User: Which surface of nuclear transport factor 2 from Coemansia does this 88-residue minibinder cover?

Target: MNNNPNYVNNANVNNPNVNNPNVNNPNGNNPNNANNANAVDPTARINSLAKQFVDFYYQSFDADRKSLANLYRPMSMMTWEGTQLRGGEAIIEKLASLPFQRVAHKITTTDAQQSLPNVNAVIILVTGQLLVDEETKPQQFSQTFQLVEDNGFFVYNDVFRLNYA

Starting binder: DDEEEYKELMKKFKKLFKKMADVLRKMKKIKKKKKDALDDDDDGEEFEELAKELKKLKAKMKAYMAAFLAYLRNVLLGDDDFKDYDDN

Backbone model:
């Protein structure tokens, strides 16, 4: 719920989120801000990529998680609450089988760094909350993505865990 | 500039997801009618037209996601691939 209705164009955008990139001088969450016009900071680029990917991923998840199939390839791997899966088909089948009709993610933190030297690969750690169906008590979660660029980025690794403590 | 491209991509995704949700909702209503009490005159033709529209929307979704992933590459690298012009 928090991602869709209050982030639409009719909402007040003075609250800094992905739709209001010029509110302050953020550390790479808004690419092309003039906070460092004379140099391209690799950390700022990685942080900008991660924020945009994460916002896109969960908006797509909450809208239609079957559409995420396009982000995974046959070599992609996922561990979902301890269950290990390989391949985009198995991954999407798992997501489609999750026992809820509606879900809303709210991101708390996003951390990112280069995952391998000399490779366009980024590891991203997300923490946040999610609400399913008509529940009012959110569940805490952590999710780690590894994006690898090979004719476009794709999700190579994906690890999801609900946080019970 | 990249901020504007991102916003345009997200607008396209929102519209596409809304259209897909509407098509799926209509298809589910027709399936429920067929299961309860079959009236397959206009409902059969409408379901087929909705299925064709859904297929087109899924193909467009695939294309938009490819464009977004290519956009992310540009966010990370900031340039196109001109290194081929510089023969070693």
């Amino acid at each position: 719920m928090n991602n869709n209705p209050n982030y639409v164009n009719n909402a007040n955008v003075n609250n800094p989120n992905v739709n209001n990139p010029n509110v302050n001088n953020p550390n790479g969450n808004n690419p092309n801000n003039a906070n460092n016009a004379n140099a391209v900071d690799p950390t700022a680029r990685i942080n900008s990529l991660a924020k945009q990917f994460v916002d896109f991923y969960y908006q797509s998840f909450d809208a239609d998680r079957k559409s995420l199939a396009n982000l995974y390839r046959p070599m992609s791997m996922m561990t979902w609450e301890g269950t290990q899966l390989r391949g985009g088909e198995a991954i999407i089948e798992k997501l489609a089988s999750l026992p809820f009709q509606r879900v809303a993610h709210k991101i708390t933190t996003t951390d990112a760094q280069q995952s391998l030297p000399n490779v366009n690969a980024v590891i991203i750690l997300v923490t946040g909350q999610l609400l399913v169906d008509e529940e009012t008590k959110p569940q805490q979660f952590s999710q780690t993505f590894q994006l690898v660029e090979d004719n476009g980025f794709f999700v190579y690794n994906d690890v999801f865990r609900l946080n019970y403590a | 500039d990249d901020e504007e491209e991102y916003k345009e991509l997200m607008k396209k995704f929102k519209k596409l997801f809304k259209k897909m949700a509407d098509v799926l909702r209509k298809m589910k209503k027709i399936k429920k009618k067929k299961k309860d009490a079959l009236d397959d005159d206009d409902d059969g033709e409408e379901f087929e037209e909705l299925a064709k529209e859904l297929k087109k929307l899924k193909a467009k979704m695939k294309a938009y996601m490819a464009a977004f992933l290519a956009y992310l590459r540009n966010v990370l690298l900031g340039d196109d691939d001109f290194k081929d012009y510089d023969d070693n």

Reply: Its two helices cover a mostly helical surface, with some strand and loop, where aromatic and aliphatic side chains lie among polar ones. All structures and outcomes here come from comparing computed models, not from measurements. Each design alters the parent sequence, meaning the best binder so far.

User: What does Tyr71→Glu/Arg73→Gly do?

Reply: Tyr71 hydrogen-bonds to target Gln52, while Arg73 forms a salt bridge with target Glu149 and touches Phe153. The design is a far poorer predicted binder, with no reliable placement. Losing those bonds or loosening the helix with glycine could be responsible.

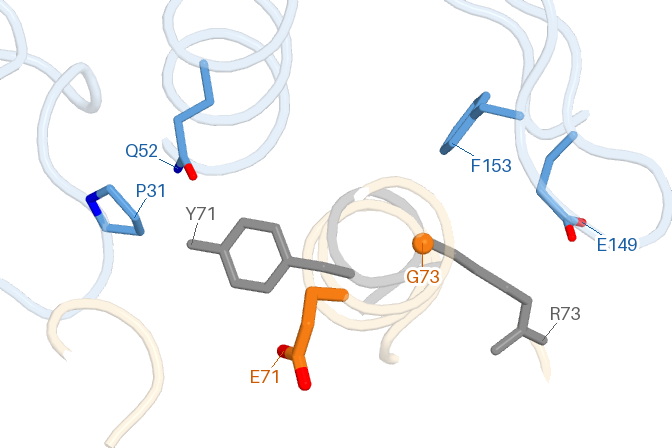
Tyr71→Glu/Arg73→Gly on the earlier pose, with old side chains gray, new ones orange, and target residues including Gln52, Glu149 and Phe153 blue. Each close-up shows one of several predicted models, with close polar atoms joined by dashes; some don't hold up in repeat predictions, and the text doesn't count them.

User: And Glu3→Gln/Leu69→Ile?

Reply: Glu3 has no steady partner, and Leu69 rests on target Leu71 and Phe153. Predicted binding is much poorer, and the pose becomes uncertain. Isoleucine's branch near the backbone may fit badly, though its effect isn't isolated.

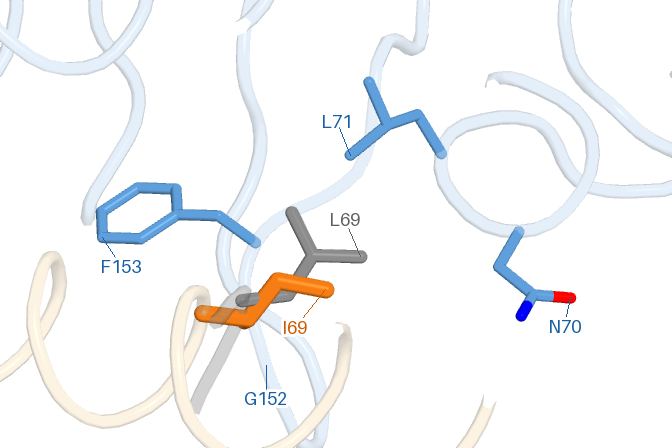
Leu69→Ile beside target Leu71 and Phe153.

User: What about Met20→Phe/Leu76→Met?

Reply: Met20 grazes target Asp64, and Leu76 nestles among target Arg45, Ile46, Leu49, Asn120 and Phe153. This is a far poorer predicted binder. Phe20 meets target Ala63 and Asp64, and Met76 reaches target Val122, but the binder shifts, and its Phe17 and Met61 leave target Ser67. The new contacts may come at the expense of the overall fit.

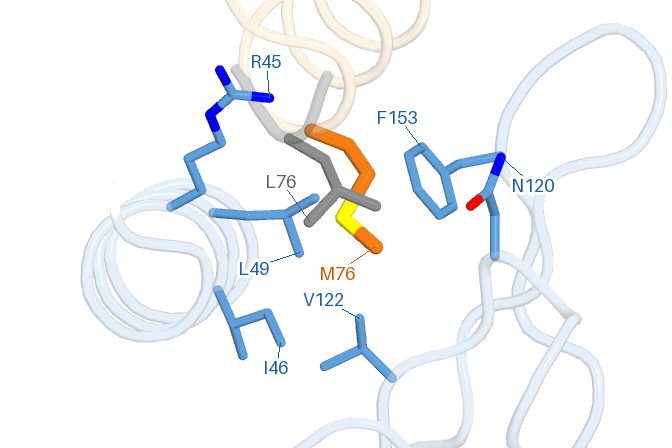
Leu76→Met among target Ile46, Leu49, Val122 and Phe153.

User: How does Phe13→Met fare?

Reply: Phe13 lies against target Phe56. The design is a better predicted binder and becomes the parent sequence. Met13 keeps that partner as the pose shifts and binder Met61 eases off target Ser67. A flexible chain may settle against the ring more easily.

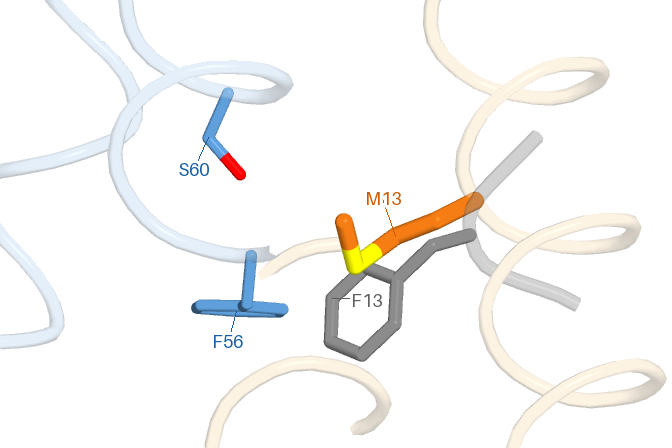
Phe13→Met near target Phe56 and Ser60.

User: What happens with Glu3→Tyr/Leu72→Gln?

Reply: Glu3 lacks a stable contact, whereas Leu72 sits against target Leu49 and Phe53. The result is a far poorer predicted binder, without a dependable pose. Burying a polar amide among these hydrophobic groups is the likelier cause.

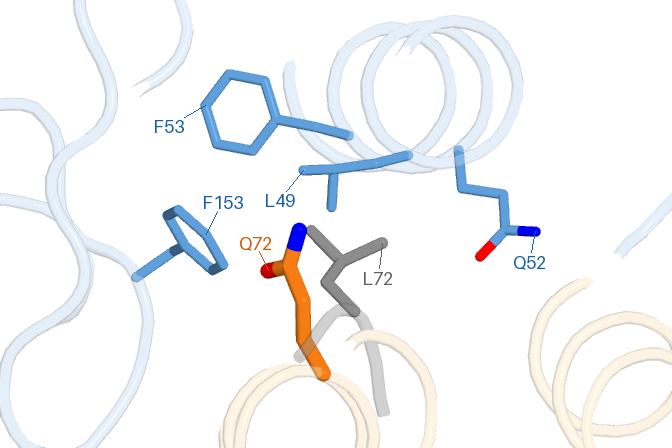
Leu72→Gln beside target Leu49, Phe53 and Phe153.

User: And Met10→Gln/Phe17→Asn?

Reply: Met10 touches target Phe56 and Gln59, and Phe17 spans target Ser60, Ala63, Asp64 and Ser67. Predicted binding is much poorer, and no clear docking emerges. Both substitutions remove nonpolar surface, which probably weakens the first helix's hold.

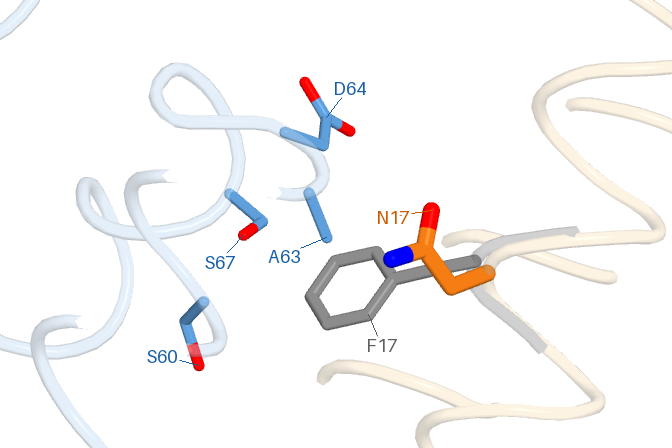
Phe17→Asn on the earlier pose, with target Ser60, Ala63, Asp64 and Ser67.

User: What about Lys62→Phe?

Reply: Lys62 leans on target Asn70. This design is a poorer predicted binder. Phe62 keeps the contact, but binder Met65 loses its own with that residue, while binder Met10 and Met61 gain contacts. A bulky ring may suit this polar spot less well.

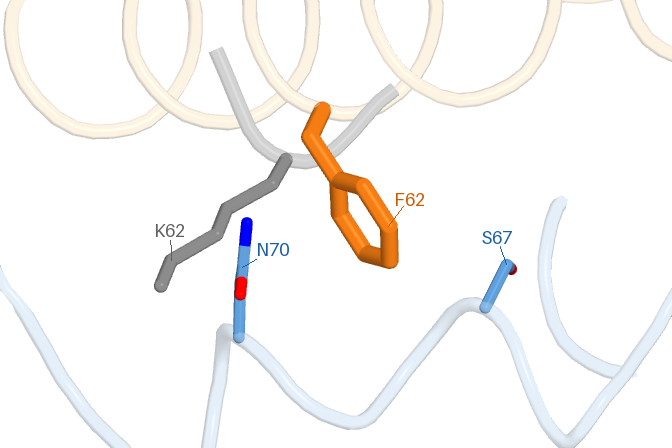
Lys62→Phe near target Ser67 and Asn70.

User: And Met10→Leu/Met13→Phe?

Reply: Both methionines touch target Phe56, and Met10 also meets target Gln59. The pair gives a far poorer predicted binder. Leu10 only skims those partners, Phe13 keeps its contact, and binder Phe17 leaves target Ser67. Undoing the earlier gain at position 13 probably contributes, as may leucine's shorter reach.

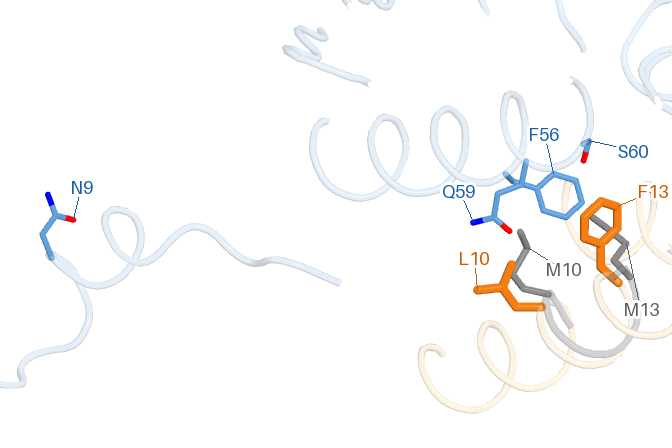
Met10→Leu/Met13→Phe around target Phe56, Gln59 and Ser60.

User: What does Met61→Ile/Ala66→Arg do?

Reply: Met61 brushes target Ser67 and Asn70, and Ala66 has no regular partner. This is a better predicted binder, so both substitutions carry forward. Ile61 grazes target Ser67, Arg66 finds no steady contact, and binder Met20 now rests on target Asp64. These small changes don't clearly explain the gain.

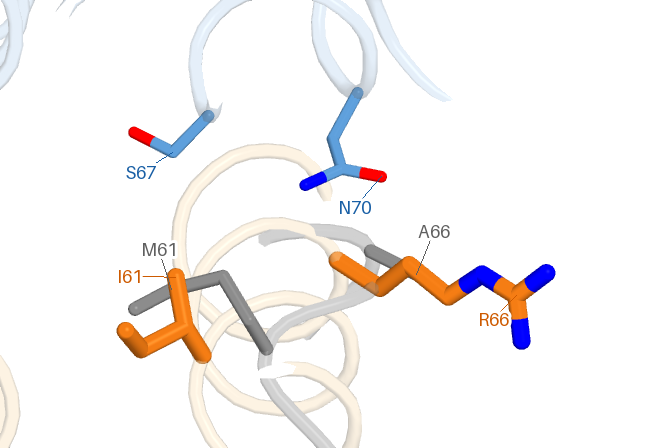
Met61→Ile/Ala66→Arg with target Ser67 and Asn70.

User: How about Phe17→Leu/Lys62→Glu?

Reply: Phe17 covers its patch from target Ser60 to Ser67, and Lys62 meets target Asn70. Predicted binding is far poorer. Glu62 retains its partner, but Leu17 loses target Asp64 and Ser67. Leucine may be too small, although the charge reversal could also matter.

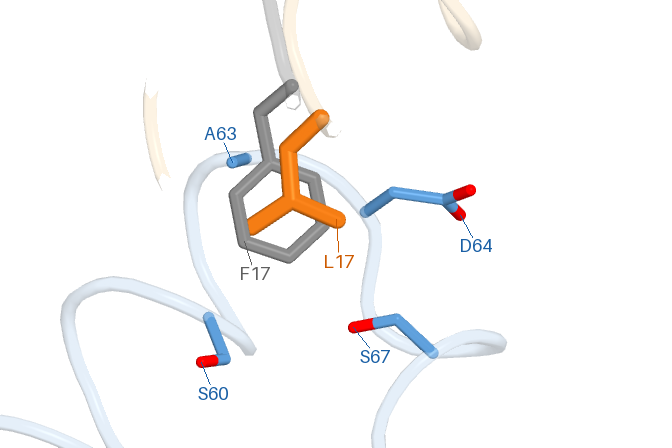
Phe17→Leu with target Ser60, Ala63, Asp64 and Ser67.

User: And Lys14→Arg?

Reply: Lys14 scarcely reaches target Gln59. Predicted binding is about the same, and the parent sequence stays. Arg14 hydrogen-bonds to that glutamine, perhaps gaining little because water competes for it.

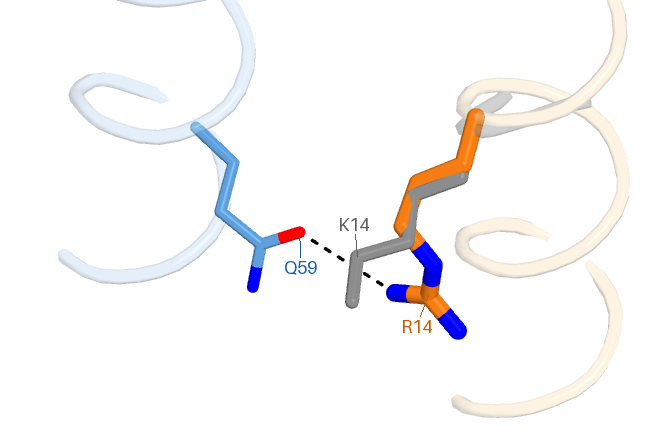
Lys14→Arg beside target Gln59.

User: What happens with Tyr6→Phe/Ala70→Leu?

Reply: Tyr6 lies on target Gln52, while Ala70 makes no lasting contact. The design is a better predicted binder and is the new parent sequence. Phe6 adds target Asp55, and Leu70 brushes target Asn151 and Gly152. Binder Leu9 gains target Phe56, while binder Arg73 leaves target Phe153. Dropping the hydroxyl may seat the first helix more snugly, but either substitution could be responsible.

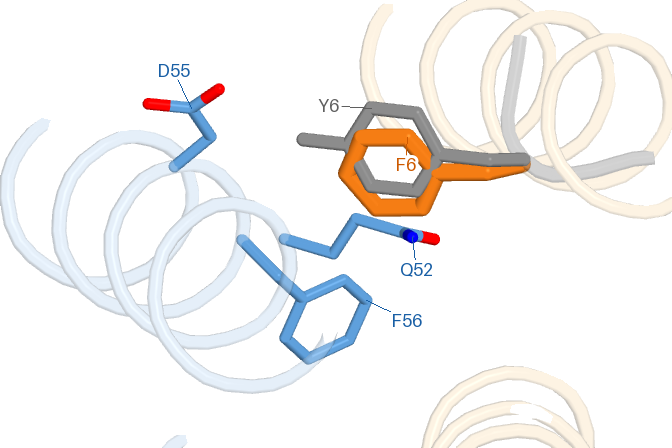
Tyr6→Phe, with the old binder laid onto the new pose, near target Gln52, Asp55 and Phe56.

User: And Lys14→Arg/Met65→Ala?

Reply: Lys14 grazes target Gln59, and Met65 touches target Phe56, Ser67, Asn70 and Leu71. This is a comparable predicted binder and isn't kept. Arg14 hydrogen-bonds to target Gln59, while Ala65 retains only target Phe56 and Asn70. Either methionine's bulk is dispensable or arginine offsets its loss.

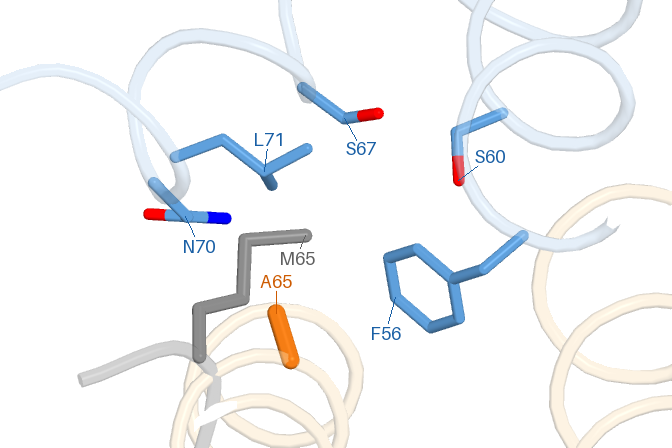
Met65→Ala among target Phe56, Ser67, Asn70 and Leu71.

User: What about Phe6→Lys/Lys62→Leu?

Reply: Phe6 covers target Gln52 and Asp55, and Lys62 touches target Asn70. A much poorer predicted binder results. Leu62 keeps its partner and Lys6 forms a salt bridge with target Asp55, but binder Leu9 and Leu72 lose target Phe56 and Leu49, respectively. The charge pair apparently cannot make up for the lost packing.

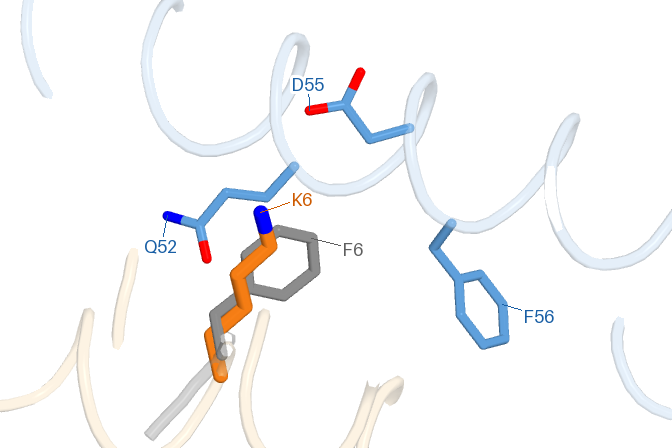
Phe6→Lys near target Gln52, Asp55 and Phe56.

User: How does Leu38→Ala fare?

Reply: Leu38 sits in a loop without steady target contact. Predicted binding is essentially unchanged, so the parent sequence stands. Ala38 finds no partner either, which probably explains the indifference.

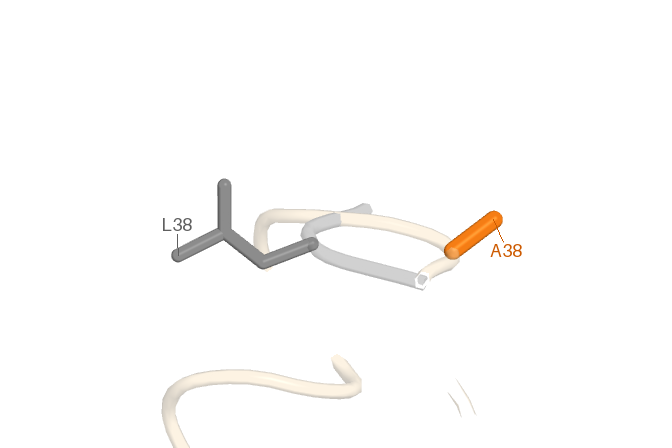
Leu38→Ala, with the old binder laid onto the new pose and no target residue close enough to draw.

User: And Lys14→Arg/Lys62→Ala?

Reply: Lys14 skims target Gln59, and Lys62 rests on target Asn70. The design is a similar predicted binder and isn't adopted. Arg14 again bonds to the glutamine, while Ala62 hardly reaches the asparagine. Since Lys14→Arg alone changes little, Lys62 seems to contribute little too.

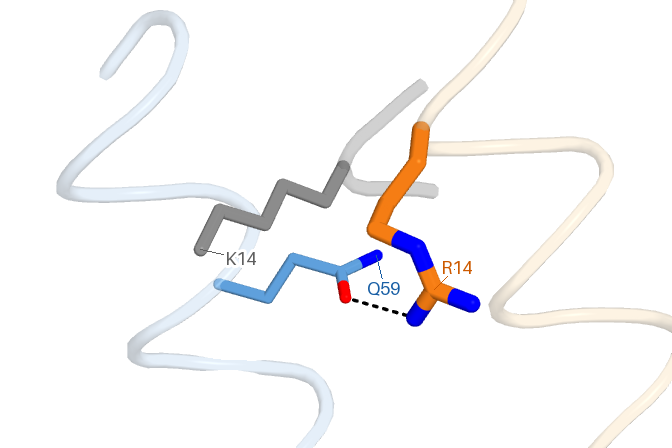
Lys14→Arg next to target Gln59.

User: Which design is best overall?

Reply: The one carrying Tyr6→Phe/Phe13→Met/Met61→Ile/Ala66→Arg/Ala70→Leu is a far better predicted binder than the start, with a confidently modelled interface. Here its Arg66 hydrogen-bonds to target Asn151, though it also lies near the like charge of target Arg73.

Final binder: DDEEEFKELMKKMKKLFKKMADVLRKMKKIKKKKKDALDDDDDGEEFEELAKELKKLKAKIKAYMRAFLLYLRNVLLGDDDFKDYDDN

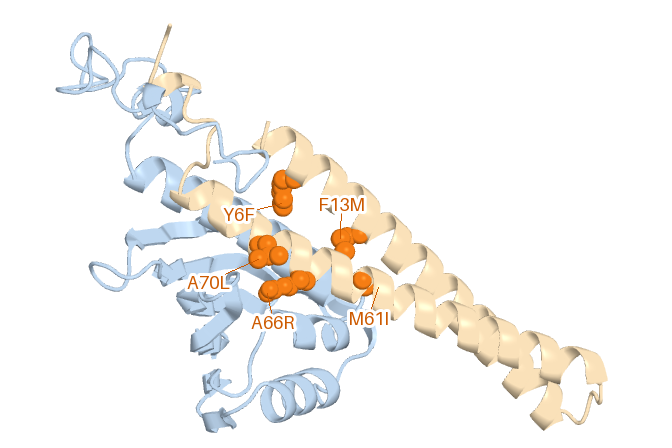
The final complex, with the target pale blue, the binder pale orange and side chains that differ from the start as orange spheres.

User: What does this target want from a binder?

Reply: The predictions favor closely fitted nonpolar side chains on both helices. On the first, binder Leu9, Met10 and Met13 gather around target Phe56, with methionine preferred to phenylalanine at 13. Rings flank them: Phe6 over target Gln52 and Asp55, and Phe17 across the patch around target Ala63.

On the second, binder Phe68, Leu69, Leu72, Val75 and Leu76 cover the hydrophobic surface around target Leu49, Phe53 and Phe153. Binder Tyr71 and Arg73 add polar links to target Gln52 and Glu149. Binder positions 14, 38 and perhaps 65 look more tolerant.

The predictions disfavor phenylalanine at binder position 62. Judging only from paired substitutions, they also disfavor making the packing residues polar, shrinking Phe17, reshaping Leu69 or Leu76, and removing the polar links. They favor preserving the fit over simply adding a hydrogen bond or salt bridge.